# Fitting a nanobody to a bacterial haloalkane dehalogenase

This site on haloalkane dehalogenase sets a mixed chemical problem. A binder must cover a greasy patch of leucines and methionines while also accommodating acidic side chains and exposed backbone, which need polar partners when water is displaced.

Target sequence: MNPRKVRSLTPMAAVFVHGNPETAAIWGPLVAVLGRDDVVLLSPPGFGAPLPDGFGATFTEYRDWLEAELEAIDGPIDLVGHDWGGGHVVNVVMHRPELVRSWATDVVGLFDPDYVWHDLAQVWQTPGAGEEAIDAMLGGDLTARTDLMVSLGIPADIGAAIAEHQNADMGRAILALYRSATQPAMAEAGRALESAAARPGLSLLATEDPYIGANDHRRRAADRAGARTEVLDGLGHWWMVEDPHRGAEALNRFWATLD

Starting nanobody: QLQLVESGGGLVQAGGSMRLSCAASGTINRYIMGWHRQAPGKQRELVARIQFILTEYDDSVKGRFTISRDNTKNTVYLQMNSLKVEDTAVYYCAAAKKSYNFRDVEPDYWGQGTQVTVSS

Computed backbone of the complex, before any changes:
């Protein structure tokens, strides 16, 4: 074999980080139509991956986890985060933008100083009530957990794949993560949001997403982060399963500008 | 424009049970779904609402009524047990888009209502 042919392999990676209460299965429809063959799917500890002993599952520990994962990947990285995976992406790019070529997320609004956690997050943040809510979400059998995923708008086959890996570790991780991110923690982290502008960024604005704050606050957070906004009109929080083609087109348009 | 159509109302004796259904014309997964009621001469009041795993009930119905939903059928239910004469009202299905404030959200869409009459 010619040594130069061995080195012709592309070192780039498109790295995807999903959120709560999902697993990497959420990306399936999007990846199928994306047209990239260099995709790496990362699962935050406790979310379809083991929760190691001694991992506190705090907002800062997930940032450190993602930085370590990115350091282990060769070549330029296009980093995509959804939900808490998006929170982890923004947190990394505010802290160590040099780890990526580009970044994209649907949740830049979490870092707006006027962001108020939605009611479900506030329940998780409340001792007693949070544990009861975890039991309601994860304590049933596979059918019950799948039905709850479908209630969020996730297709049944993907919801079942997610539900198979929903477990007690995920419940503990959810509570620890949301409790570490009680306001003003997100607003304080977001004071560094302009540092994310050191790398090209994309803000996916799914107009029907009820979890990420007002759409004008999401736009101003994207502006502070130096990110372009792509509007996914009529799509909700799980835009990647609702209309994977429009998600893929938005990402590919963005990446095409990065020559 | 979401359309909501209630069914299942009627006459029932006190102590009895009844199940109301609300069929939506489209996907309900993005909405806070709820039931409200209006007794003769009274203001419309919240009975129950649901968003994902979050539920809220009026104190007068806690332990007797259960709200549930089936997103594959775009349908919301109200199971009413141990009915009292005071539960007599027109029951309305409602949907609200906003989720930041689950408890104080005003509905964006309403059904036409179904009569529930509880006789002694």

Residues are numbered sequentially along each chain, without an antibody numbering scheme. All structures here, and all verdicts on whether binding rises, falls or holds, are computed rather than measured.

The nanobody starts with all three binding loops engaged. In CDR1, Arg30 forms a salt bridge with target Glu242. In CDR2, Phe52, Ile53 and Leu54 gather around target Leu120. In CDR3, Tyr100 reaches target Gly213 and Ala214, while Phe102 meets target Asp119. Each step modifies the best design so far.

## F52R + I53V + Y100F

Would F52R + I53V + Y100F make the binder better? Probably not; it looks far worse, and the starting design stays.

Binder Phe52 and Ile53 originally lie against target Leu120, Met137 and Leu148, and binder Tyr100 hydrogen-bonds to target backbone. The variant cannot be placed reliably, so its contacts are unknown. Burying a charged arginine in a hydrophobic patch is plausibly costly, though the shorter valine and missing hydroxyl may contribute.

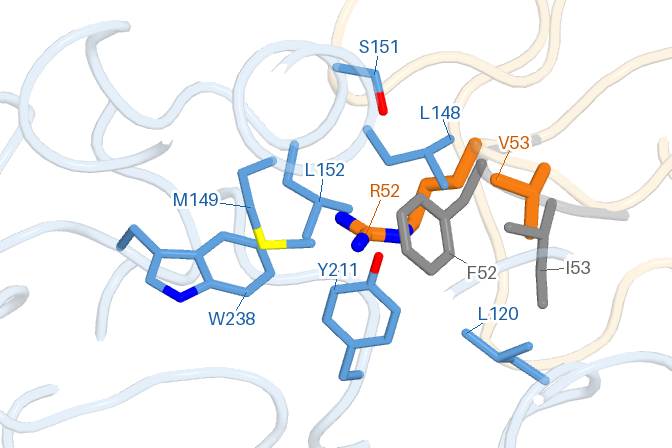
F52R and I53V are laid onto the earlier pose near target Leu120 and Leu148, with old side chains gray, new ones orange and target residues blue. The close-ups each come from a single predicted structure, whose polar contacts are dashed; a bond that most other predictions lack is treated as absent in the text.

## S99N + Y100F + F102W

Does S99N + Y100F + F102W damage binding? It doesn't; predicted binding is about the same, and the substitutions are not kept.

Binder Phe100 loses tyrosine's hydrogen bonds but rests against target Pro210 and Gly213. Binder Trp102 keeps the backbone bond to target Asp119 and adds a side-chain bond, while position 99 stays marginal. The gains and losses may cancel, or each may matter little.

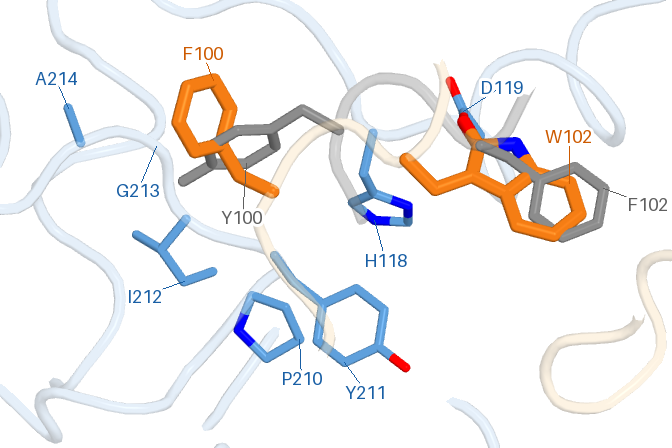
Y100F and F102W appear with target Asp119, Pro210 and Gly213.

## Y100S + N101S

Does Y100S + N101S bring stronger binding than the best design so far? Yes, much stronger binding is predicted, and both substitutions carry forward.

Binder residue 100 leaves target Gly213 and Ala214, settles against target His118 and forms a backbone-to-backbone hydrogen bond with Asp119. Binder residue 101 only grazes that aspartate before and after, and binder Leu54 loses target Val123. Smaller side chains may let the loop's backbone approach more closely, although neither serine can be credited alone.

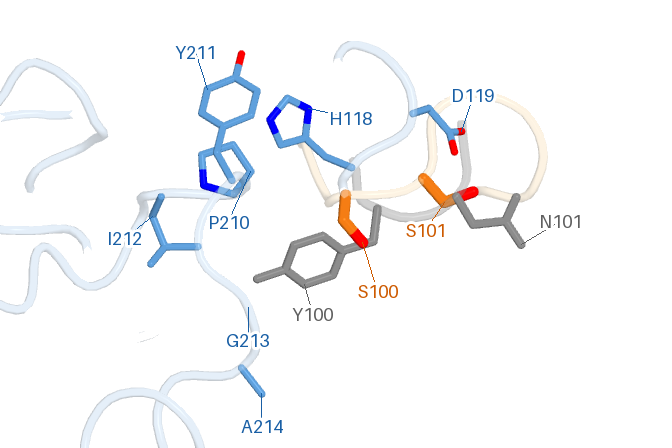
Y100S and N101S appear with target His118, Asp119 and Gly213.

## F52K + S99F

Should F52K + S99F go into affinity maturation? No; the pair is predicted to undermine binding severely.

Binder Phe52 sits among target Leu120, Met137, Leu148, Met149 and Leu152, whereas binder Ser99 merely brushes target Pro210. No dependable pose emerges for the variant. Lysine, like arginine, probably suits this nonpolar patch poorly, but added bulk at 99 could also interfere.

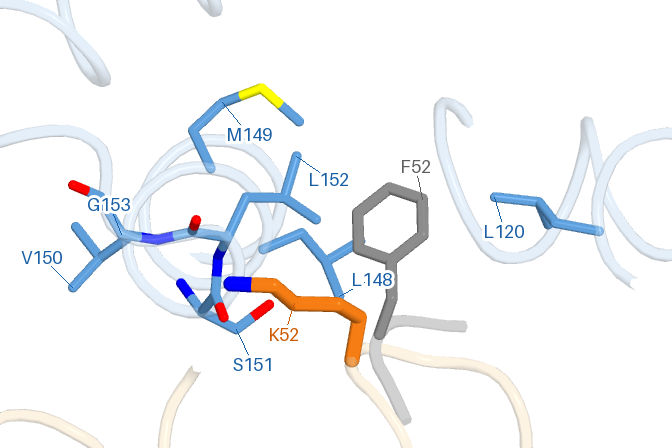
F52K is laid onto the earlier pose beside target Leu120, Leu148 and Leu152.

## N29S + F102Y

Would N29S + F102Y improve the binder? Probably not; it looks much worse and is set aside.

Beforehand, binder Asn29 touches target Gly153, and binder Phe102 lies against target Asp119, bonding to it through the backbone. Shortening one side chain and adding a hydroxyl to the other seem mild changes, yet the variant's placement is uncertain. The contacts do not explain the loss.

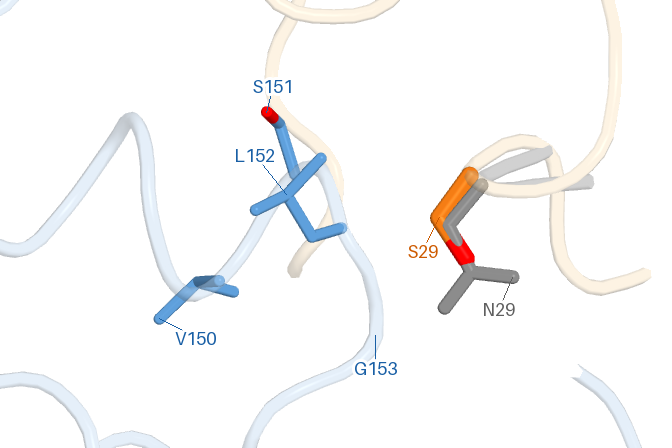
N29S is laid onto the earlier pose near target Ser151 and Gly153.

## L54I + K98Y + S100H

Does L54I + K98Y + S100H harm binding? It does; predicted binding suffers, and the set is dropped.

Binder Ile54 keeps target Leu120 and adds Val123. Binder Tyr98 trades target Pro210 for a hydrogen bond to the Ser151 backbone. Binder His100 preserves serine's contacts, reaches target Tyr115 and bonds to the backbone of Val116 and Pro210. Meanwhile, CDR1 changes partners: Asn29 leaves target Gly153 for Val150, and Arg30 loses its bond to target Gly234 while gaining Ser151 and Leu152. That rearrangement may cost more than the new contacts repay.

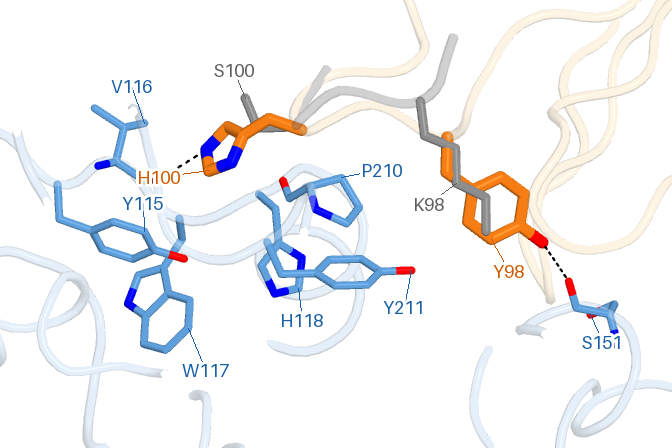
S100H and K98Y appear with target Tyr115, His118, Ser151 and Pro210.

## N29F + R30Y + S101K

Does N29F + R30Y + S101K strengthen binding? No, modelled binding weakens sharply.

Binder Arg30 pairs with target Glu242 and hydrogen-bonds to the Gly234 backbone, and neutral tyrosine cannot replace the salt bridge. This is a reasonable suspect, but the variant has no trustworthy pose. Larger side chains also replace binder Asn29, beside target Gly153, and binder Ser101, near target Asp119.

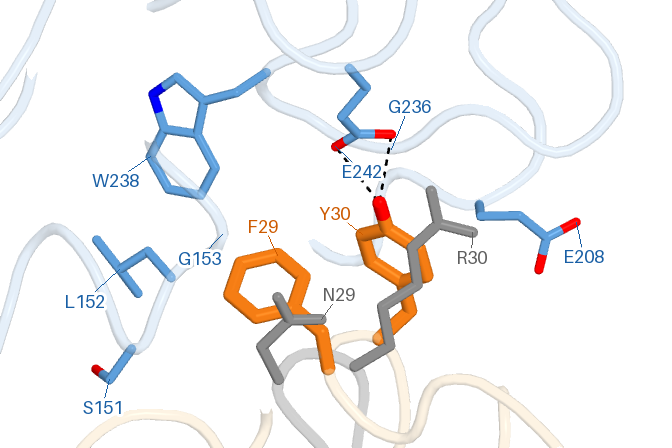
R30Y and N29F appear with target Gly153, Glu208 and Glu242.

## N29T + F52Y

Does N29T + F52Y belong in affinity maturation? No; it is expected to reduce binding greatly.

Binder Tyr52 touches the same leucines and methionines as phenylalanine, while binder residue 29 moves from target Gly153 to Ser151. The preserved aromatic contacts turn suspicion toward threonine, whose branching near the backbone could disturb CDR1, but this step does not separate the two.

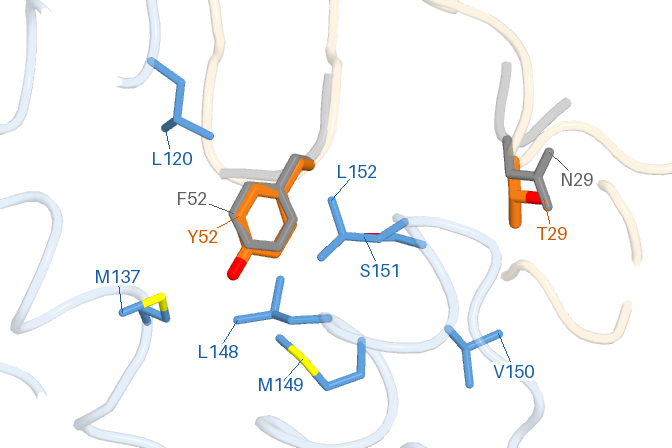
F52Y and N29T appear with target Leu120, Met137 and Ser151.

## K98A + S100F + S101N

Would K98A + S100F + S101N make a better binder? Probably not; it looks worse, so the serines stay.

The pose shifts. Binder Phe100 spreads beyond target His118 to Pro21, Leu120, Leu152 and Tyr211. Binder Asn101 bonds to target backbone, Ala98 exchanges target Pro210 for Ser151 and Leu152, and binder Arg103 gains a salt bridge with target Asp119. However, binder Arg30 loses target Glu242 and Gly234, and binder Asn29 loses target Gly153. Again, richer CDR3 contacts seem to come at CDR1's expense.

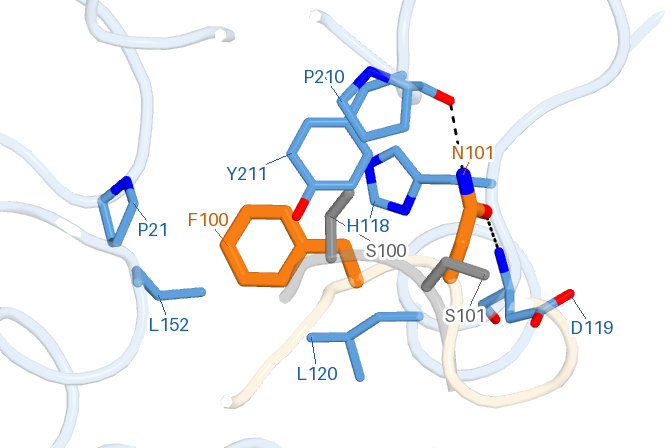
S100F and S101N appear near target His118, Asp119 and Tyr211, with the old binder laid onto the new pose.

## I32V + S99T + D108E

Does I32V + S99T + D108E damage binding? It doesn't; predicted binding improves, and all three carry forward.

Binder positions 32 and 108 have no lasting target contact before or after, and Thr99 skims target Pro210 just as serine does. The contacts leave the gain unexplained. These conservative substitutions might adjust the shape or internal packing of the loops.

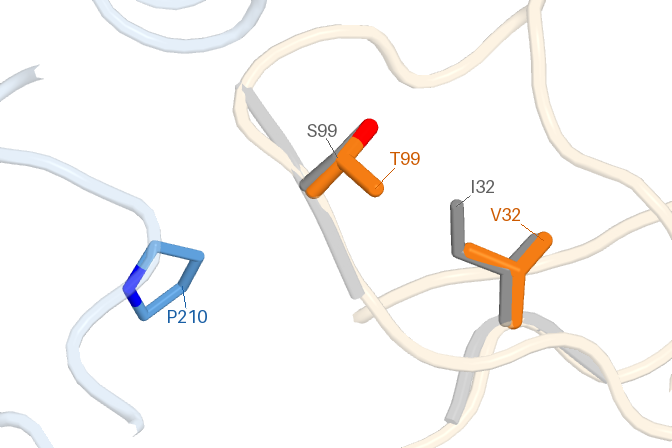
S99T and I32V appear with target Pro210.

## Q51D + F52Y + K97R

Does Q51D + F52Y + K97R bind more strongly than the best design so far? No; computed binding roughly matches it, and the set is not adopted.

Binder Asp51 gives up glutamine's faint contact with target Tyr211. Binder Tyr52 retains the hydrophobic contacts, and its neighbour Ile53 gains target Ala136. Binder Arg97 preserves lysine's salt bridge with target Glu208. An aromatic ring and a positive charge both remain in place, which fits the neutral result.

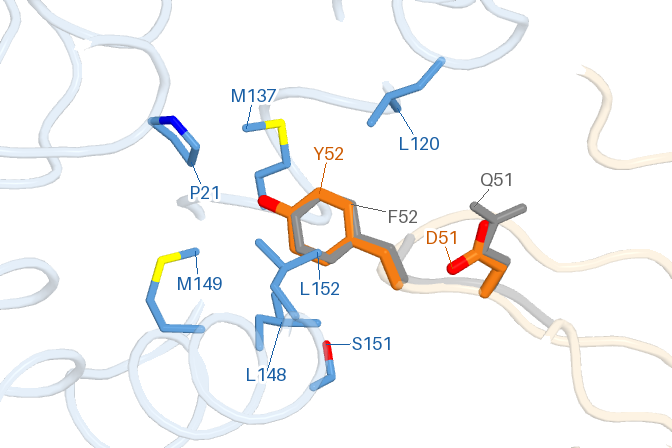
F52Y and Q51D appear with target Leu120, Met137 and Leu152.

## Q51D + F52Y + E106K

Should Q51D + F52Y + E106K go into affinity maturation? Yes; it is predicted to boost binding, and all three are kept.

Binder Asp51 again loses target Tyr211, Tyr52 holds the greasy patch, and binder Ile53 adds target Ala136. The difference from the previous variant is that binder Lys97 stays and Glu106 becomes lysine. Position 106 makes no steady contact in either form. Reversing its charge might help at a distance, given the site's acidic residues, but keeping Lys97 could also matter.

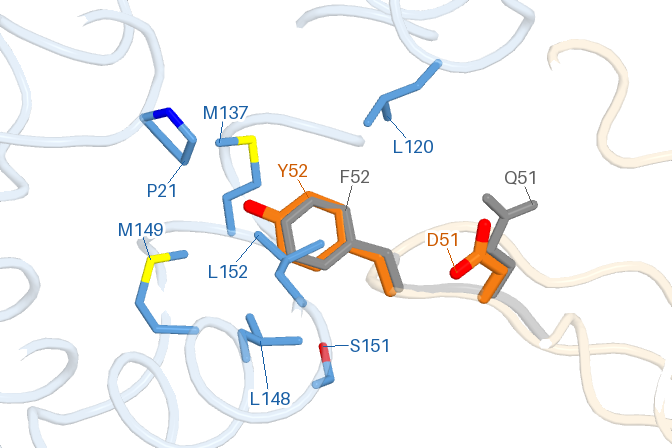
F52Y and Q51D appear with target Pro21, Leu148 and Met149.

## Y52S + I53F + F102K

Would Y52S + I53F + F102K improve the design? Probably not; it looks far worse.

Binder Ser52 hydrogen-bonds to target Ser151 but abandons the ring's hydrophobic contacts. Binder Phe53 gains target Leu152 while losing Ala133 and Ala136. Binder Lys102 scarcely reaches target Trp117 and Asp119, and binder Ser100 slips from target His118 and Asp119 to Gly213. The loss plausibly reflects damage to both the nonpolar core and the CDR3 backbone bonds.

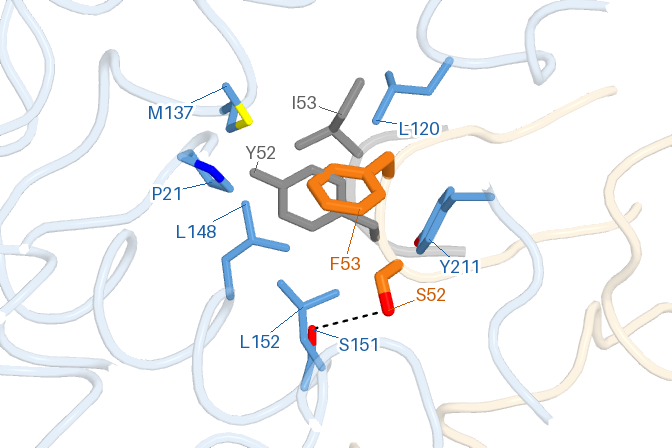
I53F and Y52S appear with target Leu120, Met137 and Ser151.

## I53F + F102K

Does I53F + F102K hurt binding with Tyr52 left in place? It does; predicted binding falls steeply, so Y52S is not needed for a large loss.

The variant finds no reliable pose. Phenylalanine may be too bulky where binder Ile53 meets target Ala133 and Ala136, or lysine may fail to reproduce the fit of binder Phe102 against target Asp119. A nearby opposite charge does not guarantee a salt bridge.

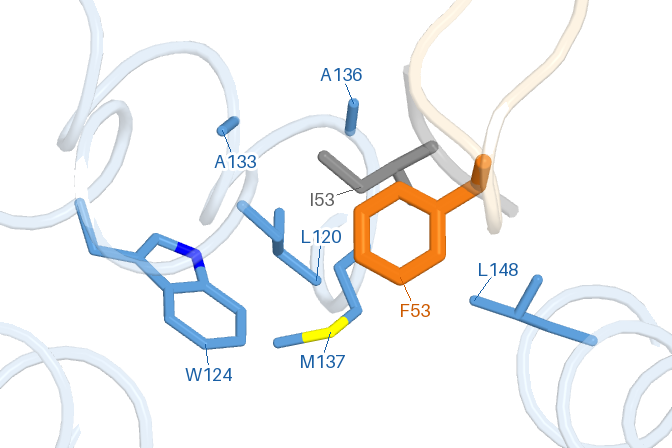
I53F appears with target Ala133, Ala136 and Met137.

## L54H + S100N

Does L54H + S100N produce stronger binding? No, binding is predicted to be much weaker.

Binder Leu54 rests on target Leu120, and binder Ser100 sits against target His118 while bonding to the Asp119 backbone. The new contacts cannot be established. Histidine may be too polar for its leucine partner, and asparagine may crowd the close backbone approach.

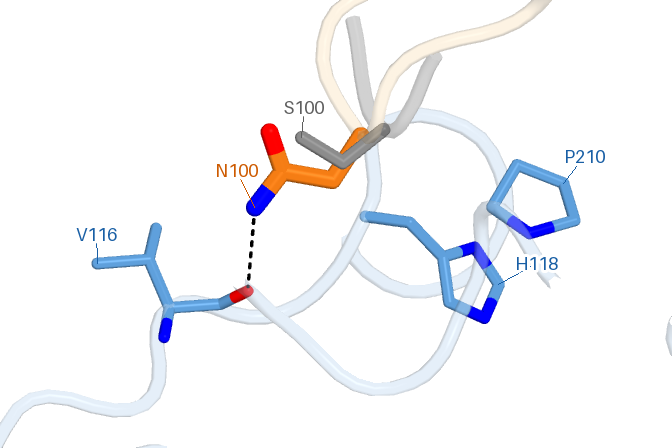
S100N appears with target Val116, His118 and Pro210.

## N29T + L54R + T99K

Should N29T + L54R + T99K be taken into affinity maturation? No; it is predicted to undermine binding badly.

The original binder residues touch target Gly153, Leu120 and, faintly, Pro210, respectively, and the variant cannot be positioned with confidence. Arginine brings charge to a nonpolar contact, and Asn29 is again replaced in a losing variant, but blame cannot be apportioned.

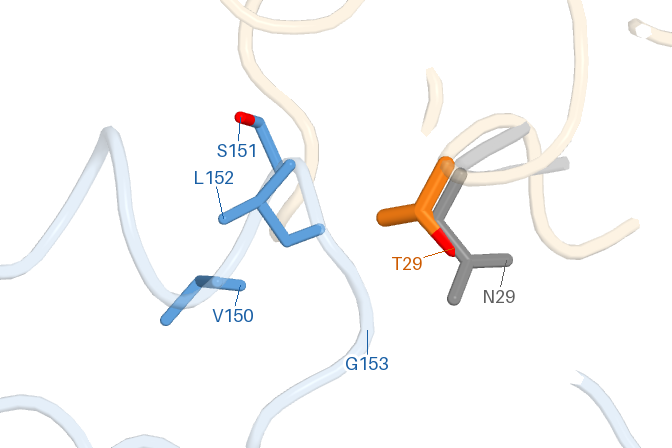
N29T is laid onto the earlier pose beside target Ser151, Leu152 and Gly153.

## The resulting design and what the target favors

The best design overall carries I32V + Q51D + F52Y + S99T + Y100S + N101S + E106K + D108E. It is predicted to bind far better than the start, and its interface is modelled with confidence.

Final sequence: QLQLVESGGGLVQAGGSMRLSCAASGTINRYVMGWHRQAPGKQRELVARIDYILTEYDDSVKGRFTISRDNTKNTVYLQMNSLKVEDTAVYYCAAAKKTSSFRDVKPEYWGQGTQVTVSS

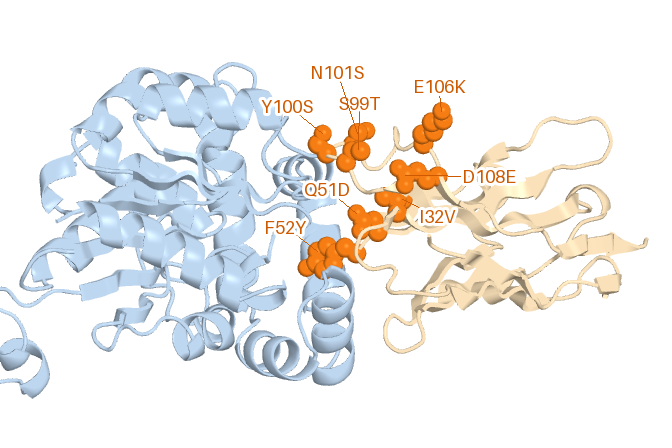
The whole complex shows the target in pale blue and the binder in pale orange, with side chains that differ from the start as orange spheres.

The predictions favor a hydrophobic CDR2 over the patch around target Leu120: phenylalanine or tyrosine at binder position 52, with aliphatic Ile53 and Leu54. In CDR3, they favor a small serine at 100 and an aromatic residue at 102, both hydrogen-bonding through their backbones to target Asp119. Phenylalanine is retained at 102 and tryptophan appears tolerated, whereas tyrosine occurs only in a losing pair.

Around these contacts, the predictions favor binder Arg30 opposite target Glu242, a positive side chain at binder 97 opposite target Glu208, and binder Asn29 beside target Gly153. Substitutions with little direct contact can also help.

Because the substitutions come in groups, these preferences remain inferences. The predictions argue against charge at binder position 52 or 54, extra bulk at 53, lysine at 102, replacement of Asn29, and added CDR3 contacts that pull CDR1 from its partners.